# Editing a minibinder against an archaeal DUF59 protein

How does a small helical protein grip a surface that mixes opposite charges with exposed aromatic rings? That is the problem posed by a site on the DUF59 domain-containing protein from a Candidatus Bathyarchaeota archaeon. Acidic side chains lie alongside arginines, tyrosines and a phenylalanine, and a binder that covers them must make up for the water it displaces.

Target sequence: MNLNLKEIIEEAVKIYNRFRSPEAVAKLIEVSANQFTVEFKGPFCRSCGVYDYFEDLIYEAKSLVSSLNIEVTKVKESDESFIVTYKVLS

Starting minibinder, 90 residues: SEEELREKAEMLAHEILIDKWRIEDVAKKAGKAREVKAALKRLMRRARENAGDLEELFSVFRELREVAKSVGMKEKSLKRFDVIIAIVRQ

In silico complex, binder last:
Amino acid sequence: MNLNLKEIIEEAVKIYNRFRSPEAVAKLIEVSANQFTVEFKGPFCRSCGVYDYFEDLIYEAKSLVSSLNIEVTKVKESDESFIVTYKVLS
Amino acid sequence: SEEELREKAEMLAHEILIDKWRIEDVAKKAGKAREVKAALKRLMRRARENAGDLEELFSVFRELREVAKSVGMKEKSLKRFDVIIAIVRQ
Repeated sequence: MNLNLKEIIEEAVKIYNRFRSPEAVAKLIEVSANQFTVEFKGPFCRSCGVYDYFEDLIYEAKSLVSSLNIEVTKVKESDESFIVTYKVLS
Repeated sequence: SEEELREKAEMLAHEILIDKWRIEDVAKKAGKAREVKAALKRLMRRARENAGDLEELFSVFRELREVAKSVGMKEKSLKRFDVIIAIVRQ
């Protein structure tokens, strides 16, 4: 697989949305060399275990490139969404 | 309909894979990775062999929840299993 980071995360978001929509919908906001930011919207914001929904995107990315090491570094809650920043460690 | 059942089975099979990875991570951090290895391998084999059988996939998913509980997964994350079952059954 010869994808750069942006392409990998774009595909992971597409897969995420196929299986999680409408409960949770991810939108890629920003990608840099070693981090990216995703907006999550949906009914899941009112449920338990919201961090599992953020982690799901990490697992989708790992399904594409198993050597990826990604961590959630920031979670910002707004009225109807979460803005989540991820750091790519490898 | 038959198409609806196939789509539900695809959805549930995907969720089984994601939650298997999450359980492995939790088990590793809890020092219980060896304890669950055989059970997870058996459950994943059952899911693959029964990929088109929605009721068998629900059975696998419920057993996966029990494995998650055995490694100390938080109640918030365990409740998400129940949410997913409800979503798929709609």

All structures and outcomes here are computed predictions, with no binding measurements behind them. Each variant is made from the best design so far, called the template, and compared with it.

## I87R

I87R, in binder helix 4, ranks better and becomes the template. The isoleucine rests against target E23, whereas the arginine sits near target R20, a like charge, so its own contacts do not explain the gain. Small adjustments elsewhere may contribute: binder D25 now lies against target Y59, and binder K76 against target G49.

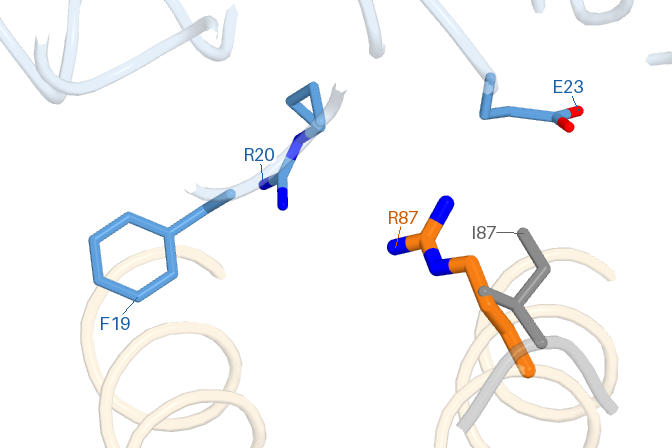
I87R near target F19, R20 and E23, with the old side chain in gray, the new one in orange and target residues in blue. Only one of the repeated predictions is pictured each time, with dashes for its possible hydrogen bonds; the text follows the consensus of the predictions, so the two can differ.

## R22K

With R22K, in helix 1, predicted binding is far weaker. The template's arginine forms salt bridges with target D52, E55 and D56, hydrogen bonds to the D52 backbone and presses against D52 and Y59. The lysine variant cannot be placed reliably on the target. Since the charge is preserved, the likely loss is arginine's broad guanidinium group, which can engage several partners at once.

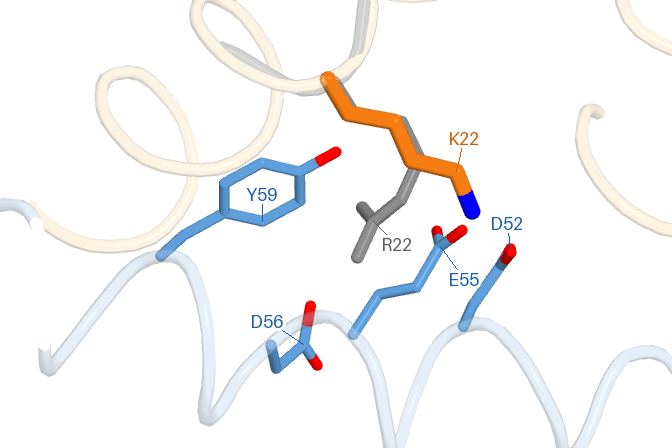
R22K laid onto the template's pose, with target D52, E55, D56 and Y59.

## H14I

H14I ranks far lower. In helix 1 of the template, the histidine touches target F19 and E60 and hydrogen bonds to the latter. With isoleucine, no dependable complex emerges. A branched hydrocarbon offers a carboxylate no hydrogen bond, which may account for the loss.

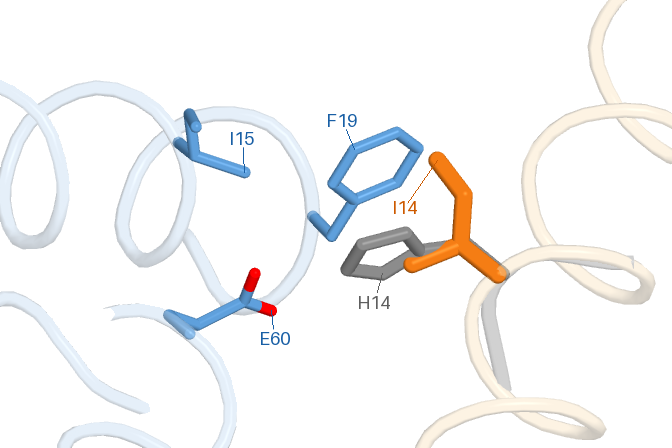
H14I superimposed on the template's pose beside target I15, F19 and E60.

## E10G

E10G is predicted to be strongly deleterious. The glutamate, in helix 1, forms a salt bridge with target R18, and the glycine variant's position on the target is uncertain. The missing bridge need not be the cause, because glycine also makes the backbone more flexible and tends to destabilize helices.

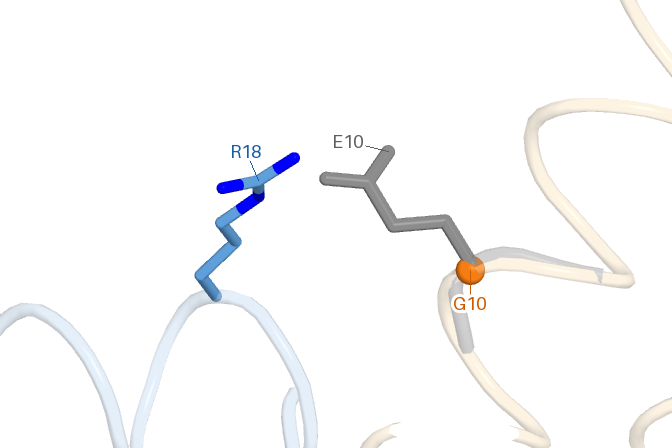
E10G overlaid on the template's pose, with target R18.

## R80M

R80M, in helix 4, ranks worse. The arginine pairs with target D56, hydrogen bonds to the backbone of D52 and lies against D52 and Y53. Methionine keeps only the Y53 contact, while binder W21 shifts from target S63 to K62. The arginine's polar bonds seem to be worth more than any relief from removing a positive charge near target R20.

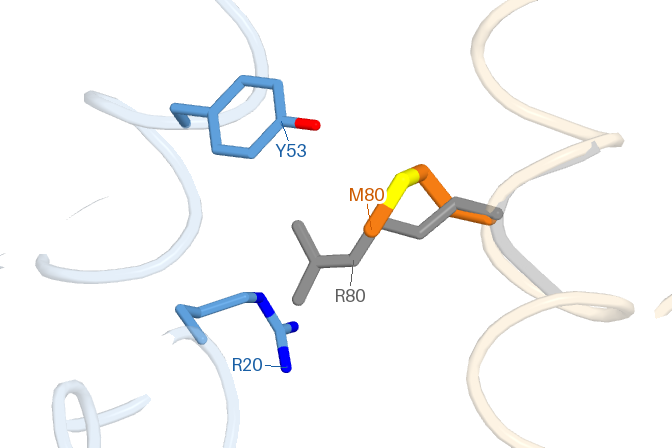
R80M with target R20 and Y53, the template binder laid onto the variant's pose.

## R22E

R22E is predicted to weaken binding greatly. It replaces the helix 1 arginine that bridges target D52, E55 and D56 with another acid, and no reliable binding mode remains. Repulsion probably adds to the cost of losing the guanidinium group.

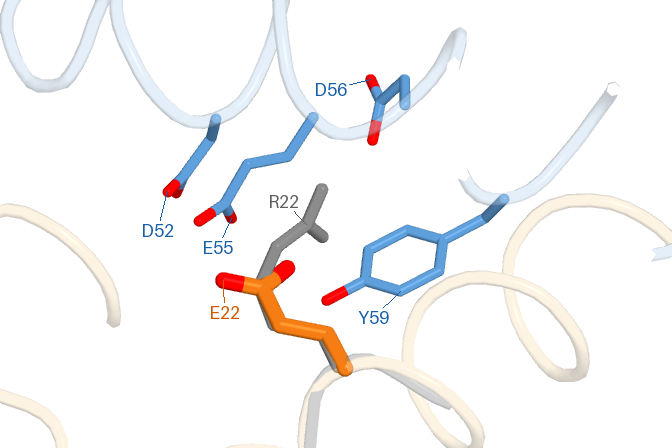
R22E placed on the template's pose among target D52, E55, D56 and Y59.

## H14M

The H14M variant ranks far worse, with no trustworthy placement on the target. Methionine is flexible, suits a helix and could in principle cover target F19, but it cannot replace histidine's hydrogen bond to target E60. Together with H14I, this suggests that hydrophobic bulk is a poor substitute for a polar ring here.

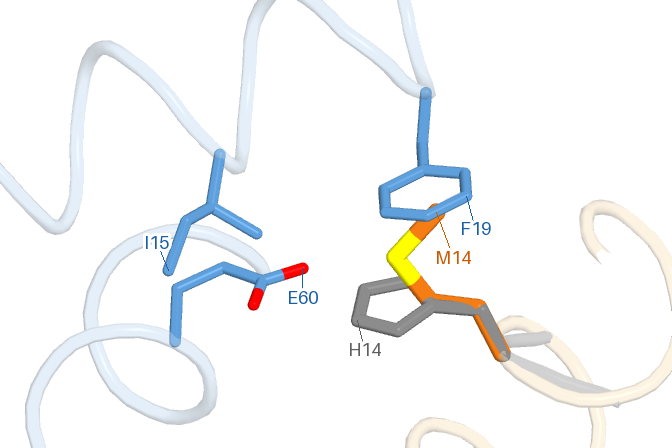
H14M laid onto the template's pose, with target I15, F19 and E60.

## W21M

W21M is predicted to be beneficial and joins I87R in the template. The helix 1 tryptophan touches target Y59 and S63, while methionine touches only Y59. Losing a contact does not explain an improvement, although a slimmer, flexible side chain may settle against the tyrosine more easily.

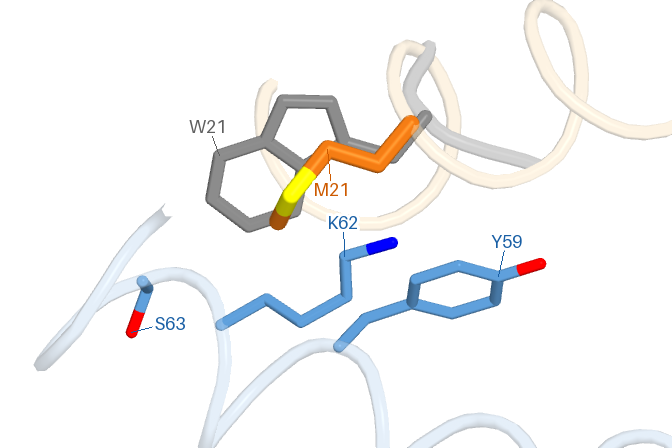
W21M beside target Y59, K62 and S63.

## R22L

Predicted binding is much weaker with R22L. In this template, the arginine bridges target E55 and D56 and still holds D52 and Y59. Leucine could offer the tyrosine a nonpolar surface but has nothing for the acids, which is plausibly why the variant finds no well-defined position.

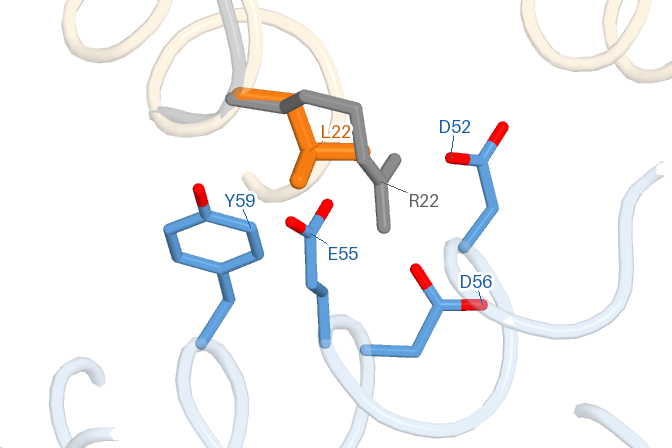
R22L overlaid on the template's pose near target D52, E55, D56 and Y59.

## I18N

I18N, in helix 1, ranks lower. Isoleucine nestles against target Y59 and E60; asparagine keeps the Y59 contact and hydrogen bonds to E60. Elsewhere, binder M11 loses target F19, binder K76 loses target G49, and binder E15 and D19 end up near the similarly charged target D56. The new hydrogen bond apparently cannot pay for the poorer fit.

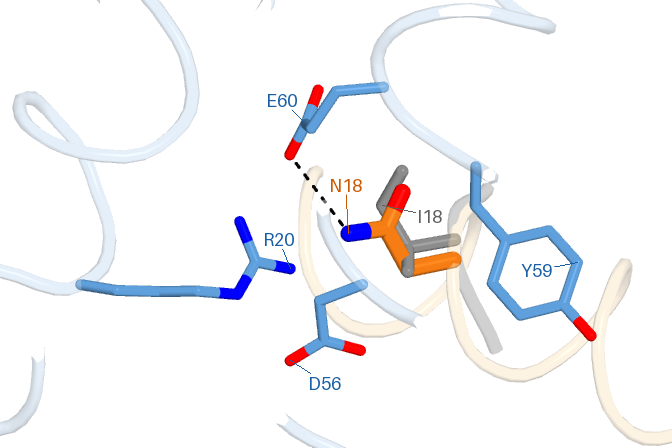
I18N with target R20, D56, Y59 and E60.

## M11A/E15F

M11A/E15F ranks far higher, and both helix 1 edits enter the template. Alanine preserves methionine's contact with target F19. At binder position 15, a salt bridge to target R20 gives way to a phenyl ring lying against both F19 and R20. The gain comes even though binder D19 now sits near target D56, another acid.

An aromatic ring can interact well with another ring and with arginine's flat, charged end, and the smaller alanine may leave it room. Because the edits arrive together, neither can take the credit alone.

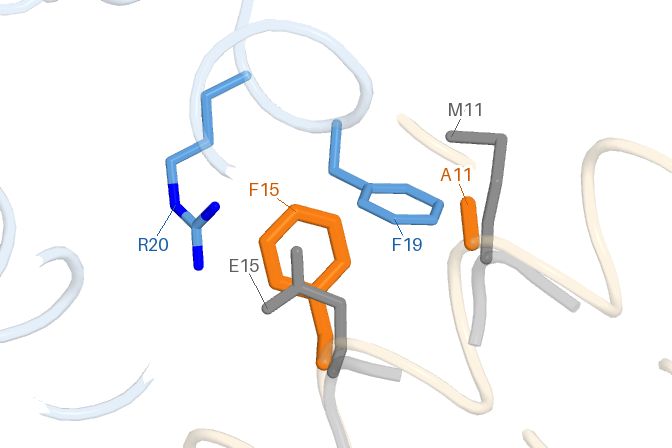
M11A/E15F beside target F19 and R20.

## R22Y/K76F

R22Y/K76F is predicted to be highly deleterious. The tyrosine touches target D52, E55 and Y59, but arginine's salt bridges and backbone hydrogen bond are gone. In helix 4, the phenylalanine keeps lysine's contact with target G49 and adds C48. The earlier edits of binder R22 make the lost polar bonds the likelier cause, though K76F is not tested separately.

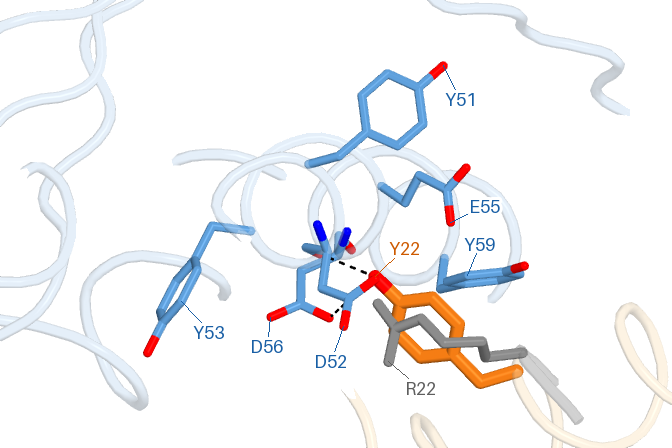
R22Y among target Y51, D52, Y53, E55, D56 and Y59.

## F15Y

F15Y ranks far worse. It adds just a hydroxyl to the helix 1 ring that covers target F19 and R20, yet the complex is no longer predicted with confidence. The hydroxyl might crowd its neighbors or be buried without a partner, but there are no reliable contacts to settle the question.

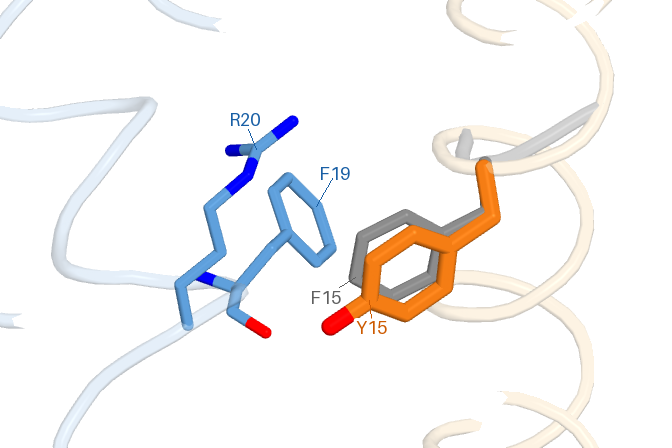
F15Y superimposed on the template's pose, with target F19 and R20.

## E10R

E10R is predicted to be neutral, so the template keeps its glutamate. The salt bridge from helix 1 to target R18 becomes a pairing of like charges at no evident cost. This suggests that the bridge contributes little, and that E10G suffers mainly from glycine's effect on the helix.

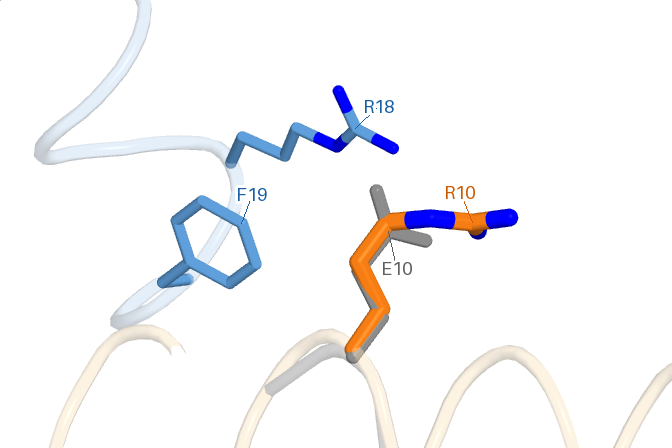
E10R near target R18 and F19.

## D25E

With D25E, predicted binding is about the same, and the template is unchanged. The helix 1 aspartate lies against target Y59 and hydrogen bonds to it, while the longer glutamate only grazes it. A salt bridge that binder R87 makes with target E23 in this template also disappears. Neither contact appears essential.

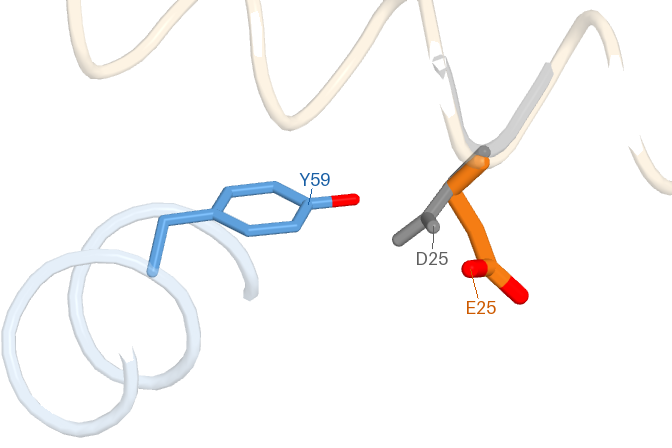
D25E next to target Y59.

## R22L/V83P

R22L/V83P ranks far lower and yields no credible docked arrangement. Leucine again removes the arginine's bonds to target D52, E55 and D56. Binder V83 has no consistent target contact, but proline could distort helix 4. R22L alone is already very damaging in an earlier template, so the proline's share is unknown.

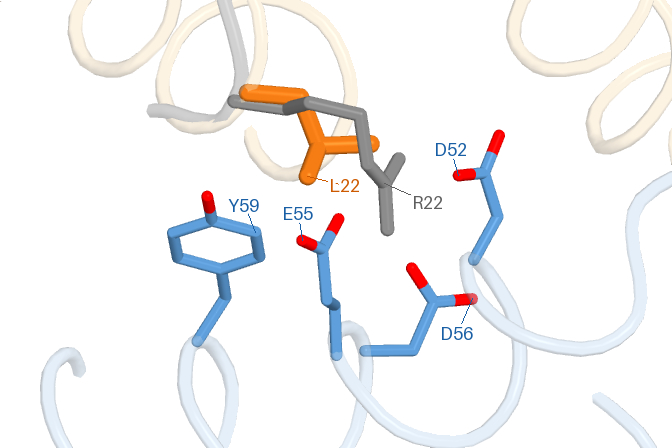
R22L from the paired variant, laid onto the template's pose with target D52, E55, D56 and Y59.

## R87D

R87D is predicted to weaken binding sharply. The template's helix 4 arginine rests against target E23 and forms a salt bridge with it, whereas the aspartate variant has no dependable placement. Since D25E loses that bridge harmlessly, the likelier problem is a short, negatively charged side chain facing the target's glutamate.

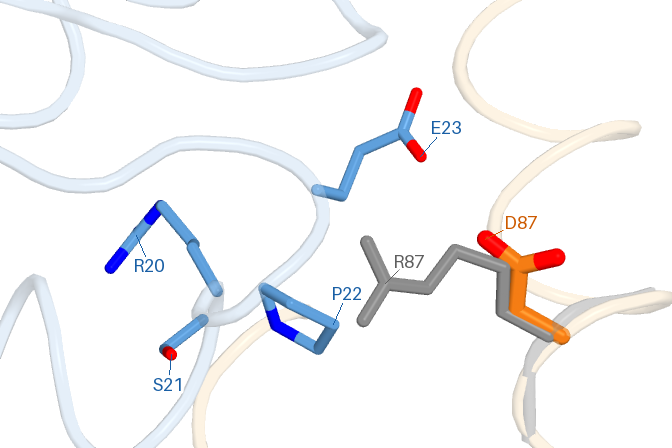
R87D overlaid on the template's pose beside target R20, S21, P22 and E23.

## The final template: M11A/E15F/W21M/I87R

The best design of the series carries M11A/E15F/W21M/I87R. It ranks far better than the start, and its interface is predicted with confidence.

Final sequence: SEEELREKAEALAHFILIDKMRIEDVAKKAGKAREVKAALKRLMRRARENAGDLEELFSVFRELREVAKSVGMKEKSLKRFDVIIARVRQ

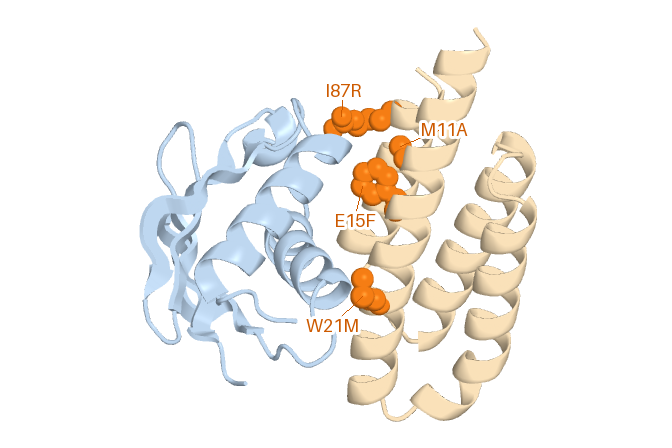
The whole final complex, with the target in pale blue, the binder in pale orange and the side chains that differ from the start as orange spheres.

## What this target wants from a binder

The predictions favor arginines facing the target's acidic patch of D52, E55 and D56. Binder R22 is the clearest case, since even lysine ranks far worse, and binder R80 supports it from helix 4. At binder position 87, near target E23, arginine is preferred to isoleucine and strongly preferred to aspartate.

Along helix 1, the predictions favor closely fitted side chains around the target's aromatic rings. Binder F15, introduced together with A11, covers target F19 and R20. Binder H14 supplies a ring for target F19 and a hydrogen bond for E60. Against target Y59, moderately sized nonpolar residues, binder I18 and M21, rank above the alternatives tried.

Binder positions 10 and 25 allow some freedom, accepting arginine and glutamate respectively. The predictions argue against glycine at binder position 10, aliphatic side chains at 14, tyrosine at 15, asparagine at 18, an acid at 87, and giving up the arginine at 22 or 80.